Shaping a minibinder against a bacterial DNA methyltransferase

The surface this binder covers on its target, a bacterial DNA methyltransferase, is made of helices and a neighbouring stretch of loop. It mixes aromatic and aliphatic side chains with polar ones and with charges of both signs. The binder is a 71-residue protein with three helices. All structures and outcomes here are computed predictions, and none has been checked by experiment.

Target sequence: MQPFTQRVISVIRSIPPGRVMSYGQVAAAAGSPRAARQVVRILHSSSEKHGLPWHRVVNKLGEVAIQEEEGRYTQRVLLEGEGVEFGLGGRIDLEEYAHIPELESEPEPDEVDTDPDDIL

Starting binder sequence: SPRDERIFRRLMAQAEGLAPQNREEGVGMVEELIRRRRAGELDDAQFREQRILVEQALDAFESAAAEDAAQ

Here is the predicted structure of the unmutated complex.
Amino acid sequence: MQPFTQRVISVIRSIPPGRVMSYGQVAAAAGSPRAARQVVRILHSSSEKHGLPWHRVVNKLGEVAIQEEEGRYTQRVLLEGEGVEFGLGGRIDLEEYAHIPELESEPEPDEVDTDPDDIL
Amino acid sequence: SPRDERIFRRLMAQAEGLAPQNREEGVGMVEELIRRRRAGELDDAQFREQRILVEQALDAFESAAAEDAAQ
């Protein structure tokens, strides 16, 4: 009964290692670009239950701005282990590392033959 | 535990510092974390994970509110 919630969960699950998304980017990819607060709620309520890669979701500045040292260190270490580099001020360059769902890894590769079933 | 109580105070202060439109909800997340830990629903590893998720949510509320205000 929560199609948006399930879409958000699917989007977050789809973020590959070494990529991140901001809360707003997740909301837009899930179909409601103004629903970043709902993404926040879904991460909080659903990450445990669904094993979500919550560490791959960051703020729009590319920051892991968690005040508590253990949490901040944990998320940063997870991302660095996946190949994400932190720049000045502990910010990730979102233009370099943002995952763009379906546009970056899909749709079909260029191997479409002369009878294209290639639908975007 | 005294360590848990210090963590709770820090998180509550962070939540209470949120913009008004997000403050009550952020406080509610911290209160639920406290309730679950005190009720014995979260062992140490679960508490650490849930604490991180609350902290991430509080940061996200700060970022979302700043974005909304900039609109």
């Amino acid at each position: 009964m929560q199609p948006f919630t399930q879409r958000v969960i699917s989007v977050i699950r789809s973020i590959p290692p070494g990529r991140v998304m901001s809360y707003g980017q997740v909301a837009a990819a899930a179909g409601s670009p103004r629903a970043a607060r709902q993404v926040v709620r879904i991460l909080h309520s659903s990450s445990e239950k669904h094993g979500l890669p919550w560490h791959r979701v960051v703020n729009k500045l590319g920051e892991v701005a968690i005040q508590e040292e253990e949490g901040r260190y944990t998320q940063r270490v997870l991302l660095e282990g996946e190949g994400v580099e932190f720049g000045l001020g502990g910010r990730i360059d979102l233009e370099e590392y943002a995952h763009i769902p379906e546009l970056e890894s899909e749709p079909e590769p260029d191997e479409v033959d002369t009878d294209p079933d290639d639908i975007l | 535990s005294p360590r848990d109580e210090r963590i709770f105070r820090r998180l509550m202060a962070q939540a209470e510092g949120l913009a008004p439109q997000n403050r009550e909800e952020g406080v509610g997340m911290v209160e639920e974390l406290i309730r679950r830990r005190r009720a014995g629903e979260l062992d140490d590893a679960q508490f650490r994970e849930q604490r991180i998720l609350v902290e991430q949510a509080l940061d996200a509320f700060e970022s979302a509110a700043a974005e909304d205000a900039a609109q």

Each mutant is made from the best design so far and compared with it. Mutations are always in the binder.

Would you expect Q to N at position 14 to help the binder engage the target? No, it is predicted to hinder engagement severely. In the starting design, Q14 on the first helix rests against the target's Q67. Asparagine keeps the amide but is a carbon shorter, and the mutant has no reliable placement on the target. Lost reach may be the cause, though so small a contact hardly explains so large an effect. Q14 stays.

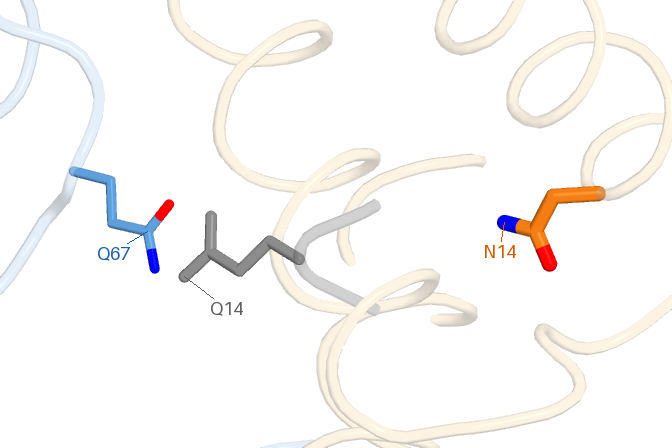
Q to N at position 14 near the target's Q67, overlaid on the earlier design's pose, with the old side chain gray, the new one orange and the target blue. Only one of the repeated predictions is pictured each time, with dashes for its possible hydrogen bonds; a bond that most other predictions lack is treated as absent in the text.

Is A to L at position 64 harmful or helpful to the complex? Helpful, and by a wide predicted margin. Alanine, late in the third helix, only grazes the target's R37, whereas leucine settles against both A36 and R37. The larger side chain probably buries nonpolar surface, including the carbon stem of the arginine. Elsewhere, the binder's R48 and D59 gain hydrogen bonds to the target's T74 and Q67 respectively, and its Q56 meets the target's I66, while its R3 loses a salt bridge to E70. This mutant becomes the best design so far.

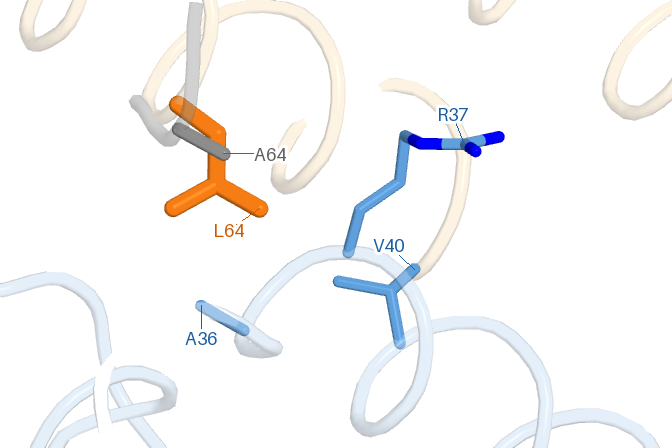
A to L at position 64, with the target's A36, R37 and V40.

Does the mutant with E to S at position 25 retain less affinity than the best design so far? No, it is predicted to hold more. Glutamate on the second helix forms a salt bridge with the target's R41, and serine trades that for a hydrogen bond while staying in contact. The binder's M29 and F61 now also touch R41, although its Q50 loses a hydrogen bond to the target's E48. A smaller partner may let the arginine lie closer against the binder. S25 is carried forward.

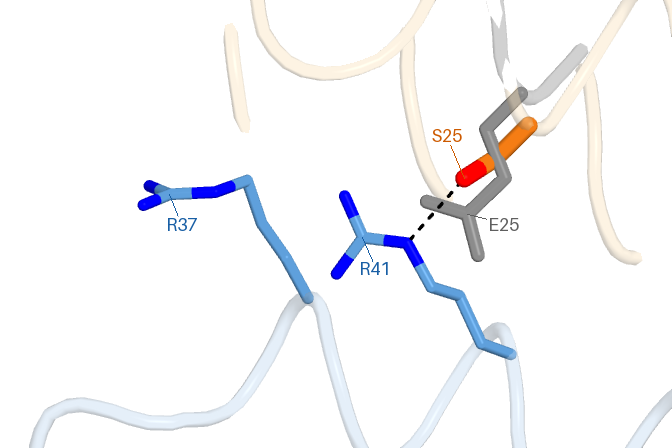
E to S at position 25, with the target's R37 and R41.

Does I to N at position 52 do anything to binding at all? Yes, it greatly weakens the predicted binding. Isoleucine on the third helix nestles against the target's W54, G71 and T74, and asparagine keeps only W54. The hydrogen bonds from the binder's R48 to T74 and its D59 to Q67 also go, and a new one from D59 to the backbone of the target's I66 apparently does not compensate. A polar amide is probably a poor filler for this largely nonpolar spot. I52 stays.

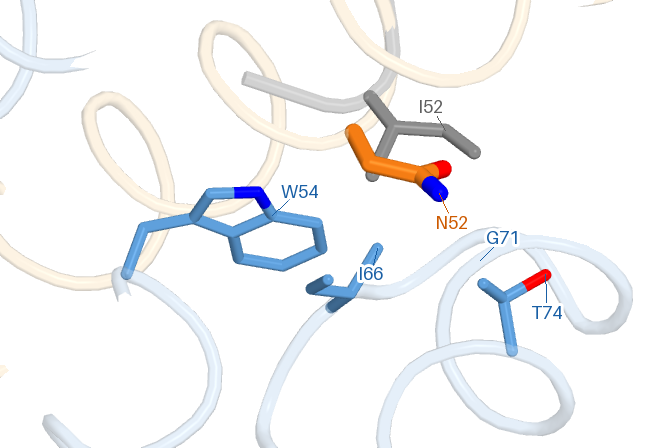
I to N at position 52, with the target's W54, I66, G71 and T74.

Would R to M at position 36 make a stronger or a weaker candidate for binding? Much weaker, the prediction suggests. Arginine on the second helix pairs with the target's negatively charged E48. Methionine is long but uncharged, and with it no convincing complex emerges. The missing salt bridge is a plausible cause, though there is no dependable structure to confirm that. The mutation is dropped.

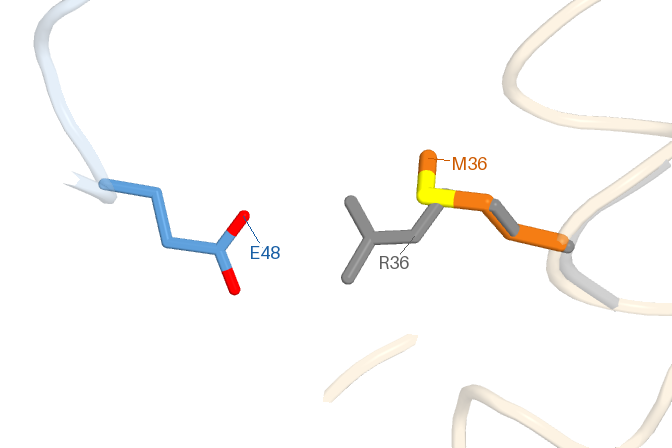
R to M at position 36, overlaid on the earlier design's pose near the target's E48.

Would you expect A to S at position 60 to help engagement? No, modelled engagement seems unaffected. Alanine on the third helix sits against the target's Y23 and V40. Serine keeps both contacts and adds a hydrogen bond to Y23, while the binder's D59 loses one to the target's Q67. The new bond may only repay the cost of taking a hydroxyl out of water. The design keeps A60.

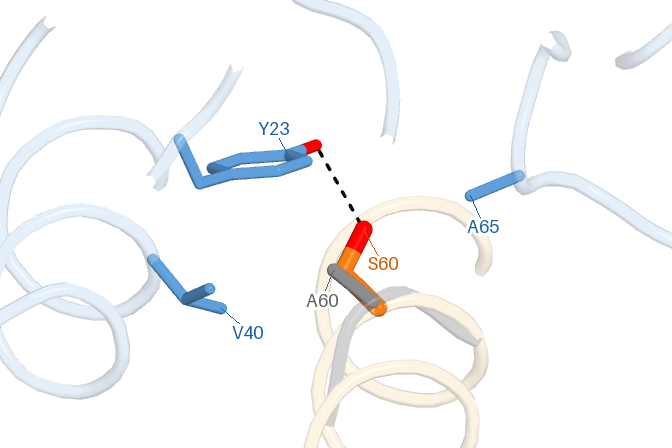
A to S at position 60, with the target's Y23, V40 and A65.

Is N to E at position 22 harmful or helpful? Neither, as it is predicted to be roughly neutral. Asparagine on the second helix only brushes the target's R37 and R41, whereas glutamate lies against R37 and forms a salt bridge. The charges match, but water may compete well enough here to leave little net gain. The mutation is not carried forward.

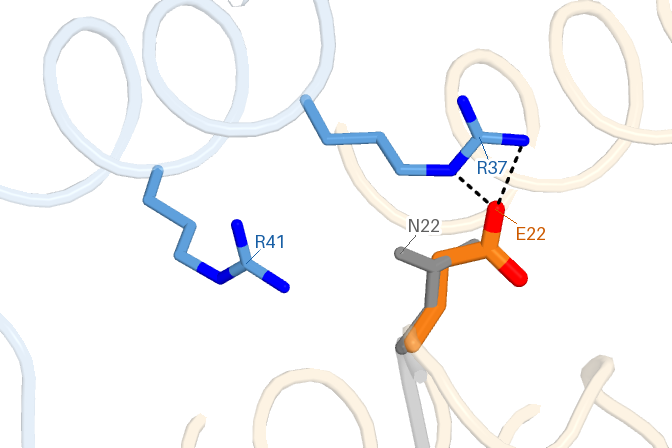
N to E at position 22, with the target's R37 and R41.

Does the mutant with Q to Y at position 56 retain less affinity? No, its predicted affinity is about the same. Glutamine, midway along the third helix, hydrogen-bonds to the backbone of the target's W54 and touches I66. Tyrosine bonds to the backbone of both W54 and V57 and fits among Y23, L43, W54, I66 and Q75. There is evidently room for a ring, but the wider contact brings no clear benefit, so Q56 remains.

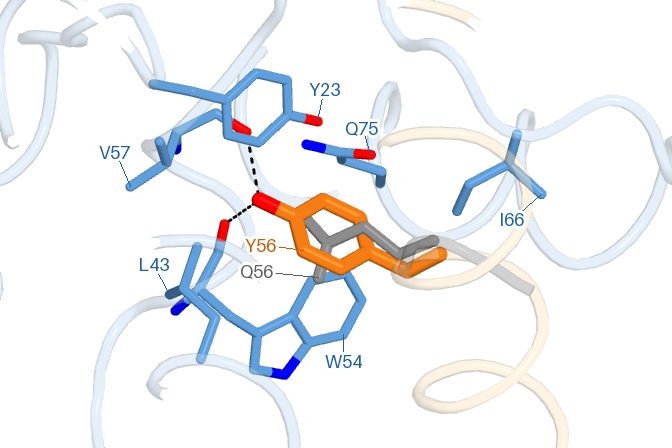
Q to Y at position 56, with the target's Y23, L43, W54, V57, I66 and Q75.

Does R to P at position 10 do anything to binding? Not really, the computed effect is neutral. Arginine on the first helix leans on the target's E68, while proline makes no lasting contact, and the binder's S25 and F61 stop nestling against the target's R41. Proline usually disturbs a helix, so this tolerance is surprising, and the contacts do not explain it. R10 is kept.

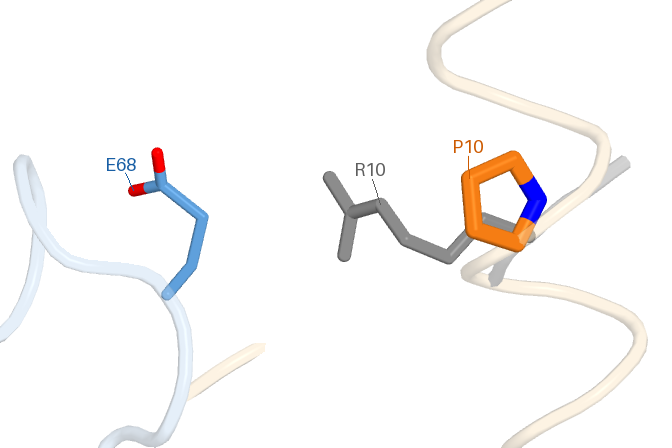
R to P at position 10, with the target's E68.

Would F to Y at position 61 give a stronger or a weaker candidate? Neither, it seems equivalent in the prediction. Phenylalanine on the third helix lies against the target's V40 and R41. Tyrosine keeps V40 and touches R37 in place of R41, and the binder's S25 loses its hold on R41 too. Covering the nonpolar V40, which both rings do, may be what counts. F61 stays.

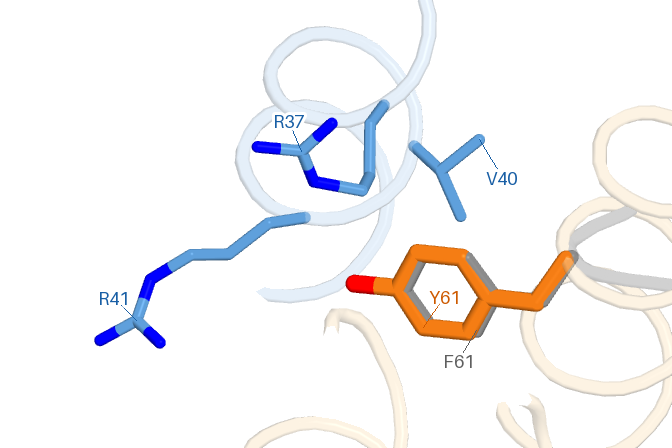
F to Y at position 61, with the target's R37, V40 and R41.

Would you expect E to H at position 62 to help the binder engage? No, predicted engagement is essentially unchanged. Glutamate on the third helix hydrogen-bonds to the target's Q67. Histidine scarcely reaches that residue, and the binder's D59 also loses a hydrogen bond to it. These polar links appear to be worth little, and the best design so far stands.

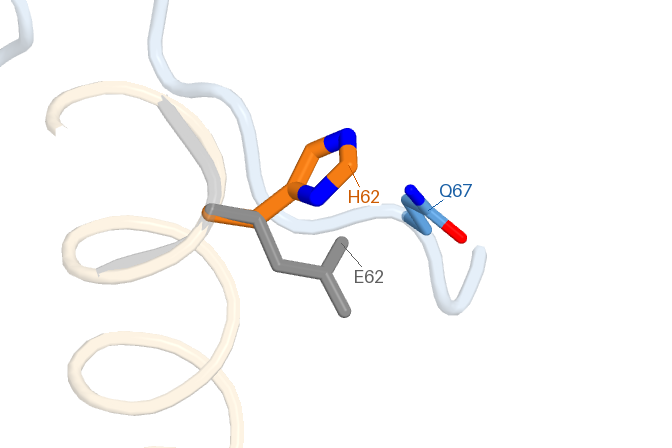
E to H at position 62, with the target's Q67.

Are S to N at position 25 and E to V at position 67, made together, harmful or helpful? Very harmful, according to the prediction. Beforehand, the binder's S25 hydrogen-bonds to the target's R41, and its E67, near the end of the third helix, lies against the target's K60. Afterwards, the binder cannot be placed with confidence. Asparagine might crowd R41, and valine removes a negative charge beside a lysine, but the blame cannot be divided. Both mutations are dropped.

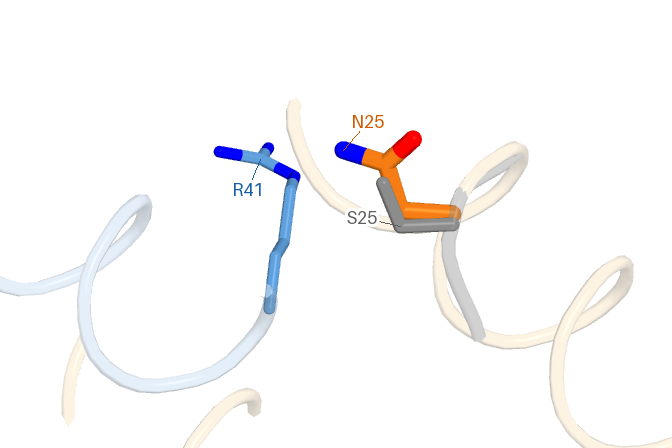
S to N at position 25, overlaid on the earlier design's pose near the target's R41.

Does the mutant with A to W at position 60 retain less affinity? Yes, it is expected to retain far less. Where alanine fits against the target's Y23 and V40, tryptophan leaves no trustworthy bound arrangement. Since serine is tolerated here, size is the likely problem: the third helix seems to pass too close to the target to admit a double ring. A60 stays.

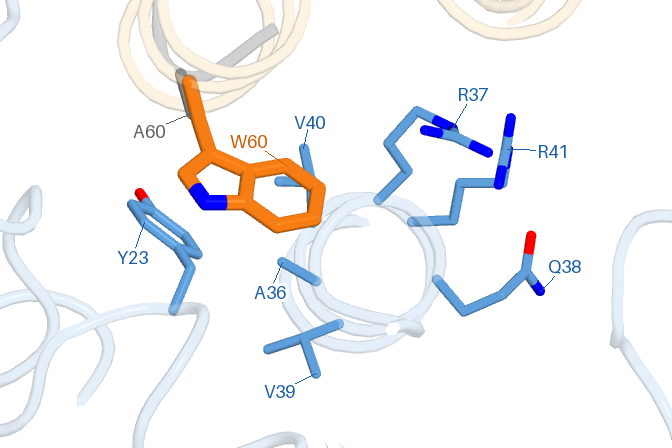
A to W at position 60, overlaid on the earlier design's pose with the target's Y23 and A36 through R41.

Does E to R at position 62 do anything to binding at all? Not really, it is predicted to be neutral. Like histidine, arginine gives up glutamate's hydrogen bond to the target's Q67 and only skims that residue, and the binder's D59 again loses a bond to it. Even reversing the charge makes little difference, which suggests that this position is peripheral. E62 is kept.

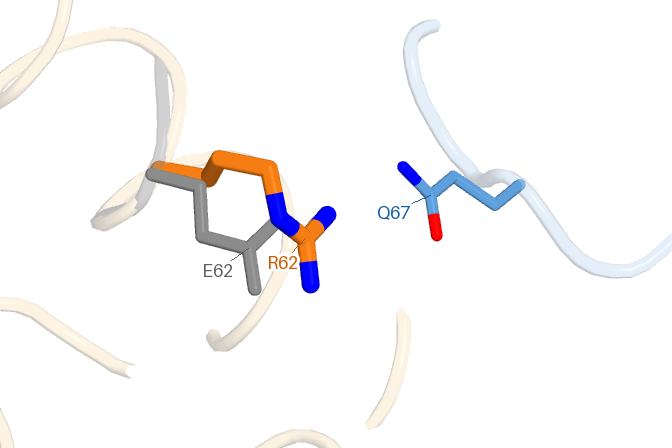
E to R at position 62, with the target's Q67.

Would L to F at position 64 together with E to W at position 67 make a stronger or a weaker candidate? Far weaker, as modelled. The binder's L64 fits against the target's A36 and R37, and its E67 lies beside K60. With aromatic rings at both positions, about a helical turn apart, no well-defined complex forms. Excess bulk could be responsible, as could losing the glutamate, but neither mutation is tested alone. Neither is kept.

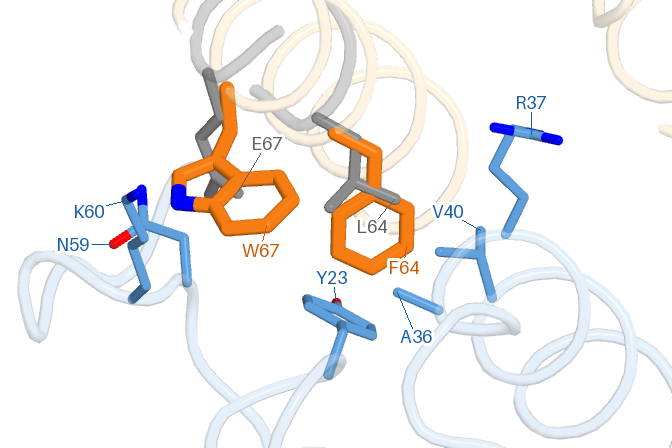
L to F at position 64 and E to W at position 67, overlaid on the earlier design's pose with target residues including A36, R37, N59 and K60.

Would you expect N to D at position 22 together with D to A at position 59 to help engagement? Yes, the pair is predicted to help. At 22, a glancing contact becomes a salt bridge with the target's R37. At 59, on the third helix, aspartate touches the target's A65, I66 and Q67 and hydrogen-bonds to Q67, whereas alanine touches only A65. The binder's Q50 also regains its hydrogen bond to the target's E48. The gain could come from the new charge pair or from no longer pressing a charge against the loop. Glutamate at 22 makes a similar bridge without benefit, so the bridge cannot simply be given the credit. Both mutations are carried forward.

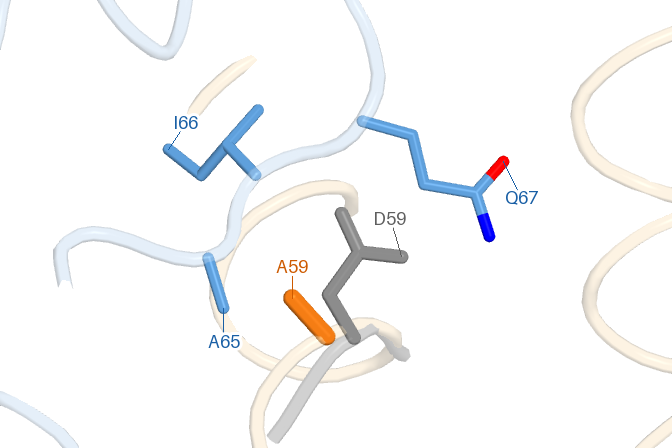
D to A at position 59, with the target's A65, I66 and Q67.

Is V to Q at position 54 combined with Q to W at position 56 harmful or helpful? Neither, the modelled complex fares about the same. On the third helix, valine hardly reaches the target's H44, while glutamine hydrogen-bonds to it. Tryptophan at 56 spreads across the target's Y23, V40, L43, W54, V57 and I66, keeping the backbone bond to V57 but losing that to W54. The binder's Q14, Q50 and E55 also lose contacts, so gains and losses may cancel. The pair is not adopted.

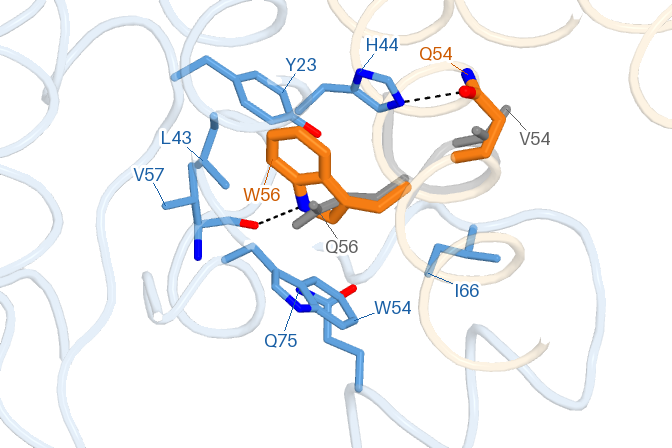
V to Q at position 54 and Q to W at position 56, with target residues including Y23, H44, W54, V57 and I66.

Does the mutant with F to L at position 61 retain less affinity? No, it is predicted to retain about the same. Phenylalanine now touches the target's R37 and V40, and leucine keeps only V40. Taken with the tyrosine mutant, this suggests that nonpolar cover for V40 is enough and a ring is optional. F61 stays.

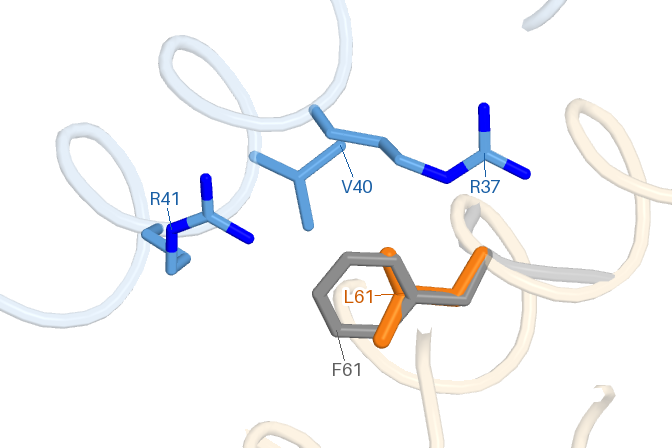
F to L at position 61, with the target's R37, V40 and R41.

The best design overall carries N to D at position 22, E to S at position 25, D to A at position 59 and A to L at position 64. It ranks far above the starting design, and its interface is predicted with confidence.

Final binder sequence: SPRDERIFRRLMAQAEGLAPQDRESGVGMVEELIRRRRAGELDDAQFREQRILVEQALAAFESLAAEDAAQ

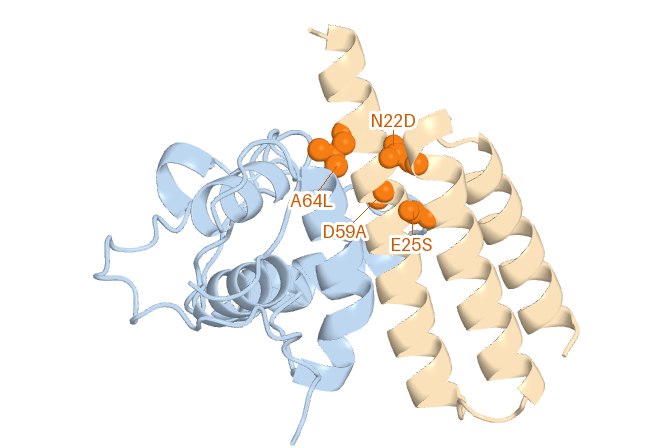
The whole final complex, with the target pale blue, the binder pale orange and the side chains that differ from the start as orange spheres.

Against this target, the predictions favor a third helix with nonpolar side chains sized to their sites. That means isoleucine at 52 against the target's W54, G71 and T74, a small residue at 60 against Y23 and V40, and leucine at 64 against A36 and R37. Binder position 56 bonds to the target's backbone as glutamine, tyrosine or tryptophan, with no evident reward for bulk. Position 61 covers the target's V40 as phenylalanine, tyrosine or leucine, and position 62 accepts either charge.

Around that core, the predictions favor serine over glutamate at 25, facing the target's R41, and the combination of aspartate at 22 near R37 with alanine at 59 near A65. They also favor keeping the binder's Q14 and R36, although R36 shows no steady target contact in the final complex. The changes to avoid are a polar amide at 52, a large ring at 60, and the paired mutations that replace the binder's E67 with a hydrophobic residue while enlarging position 25 or 64.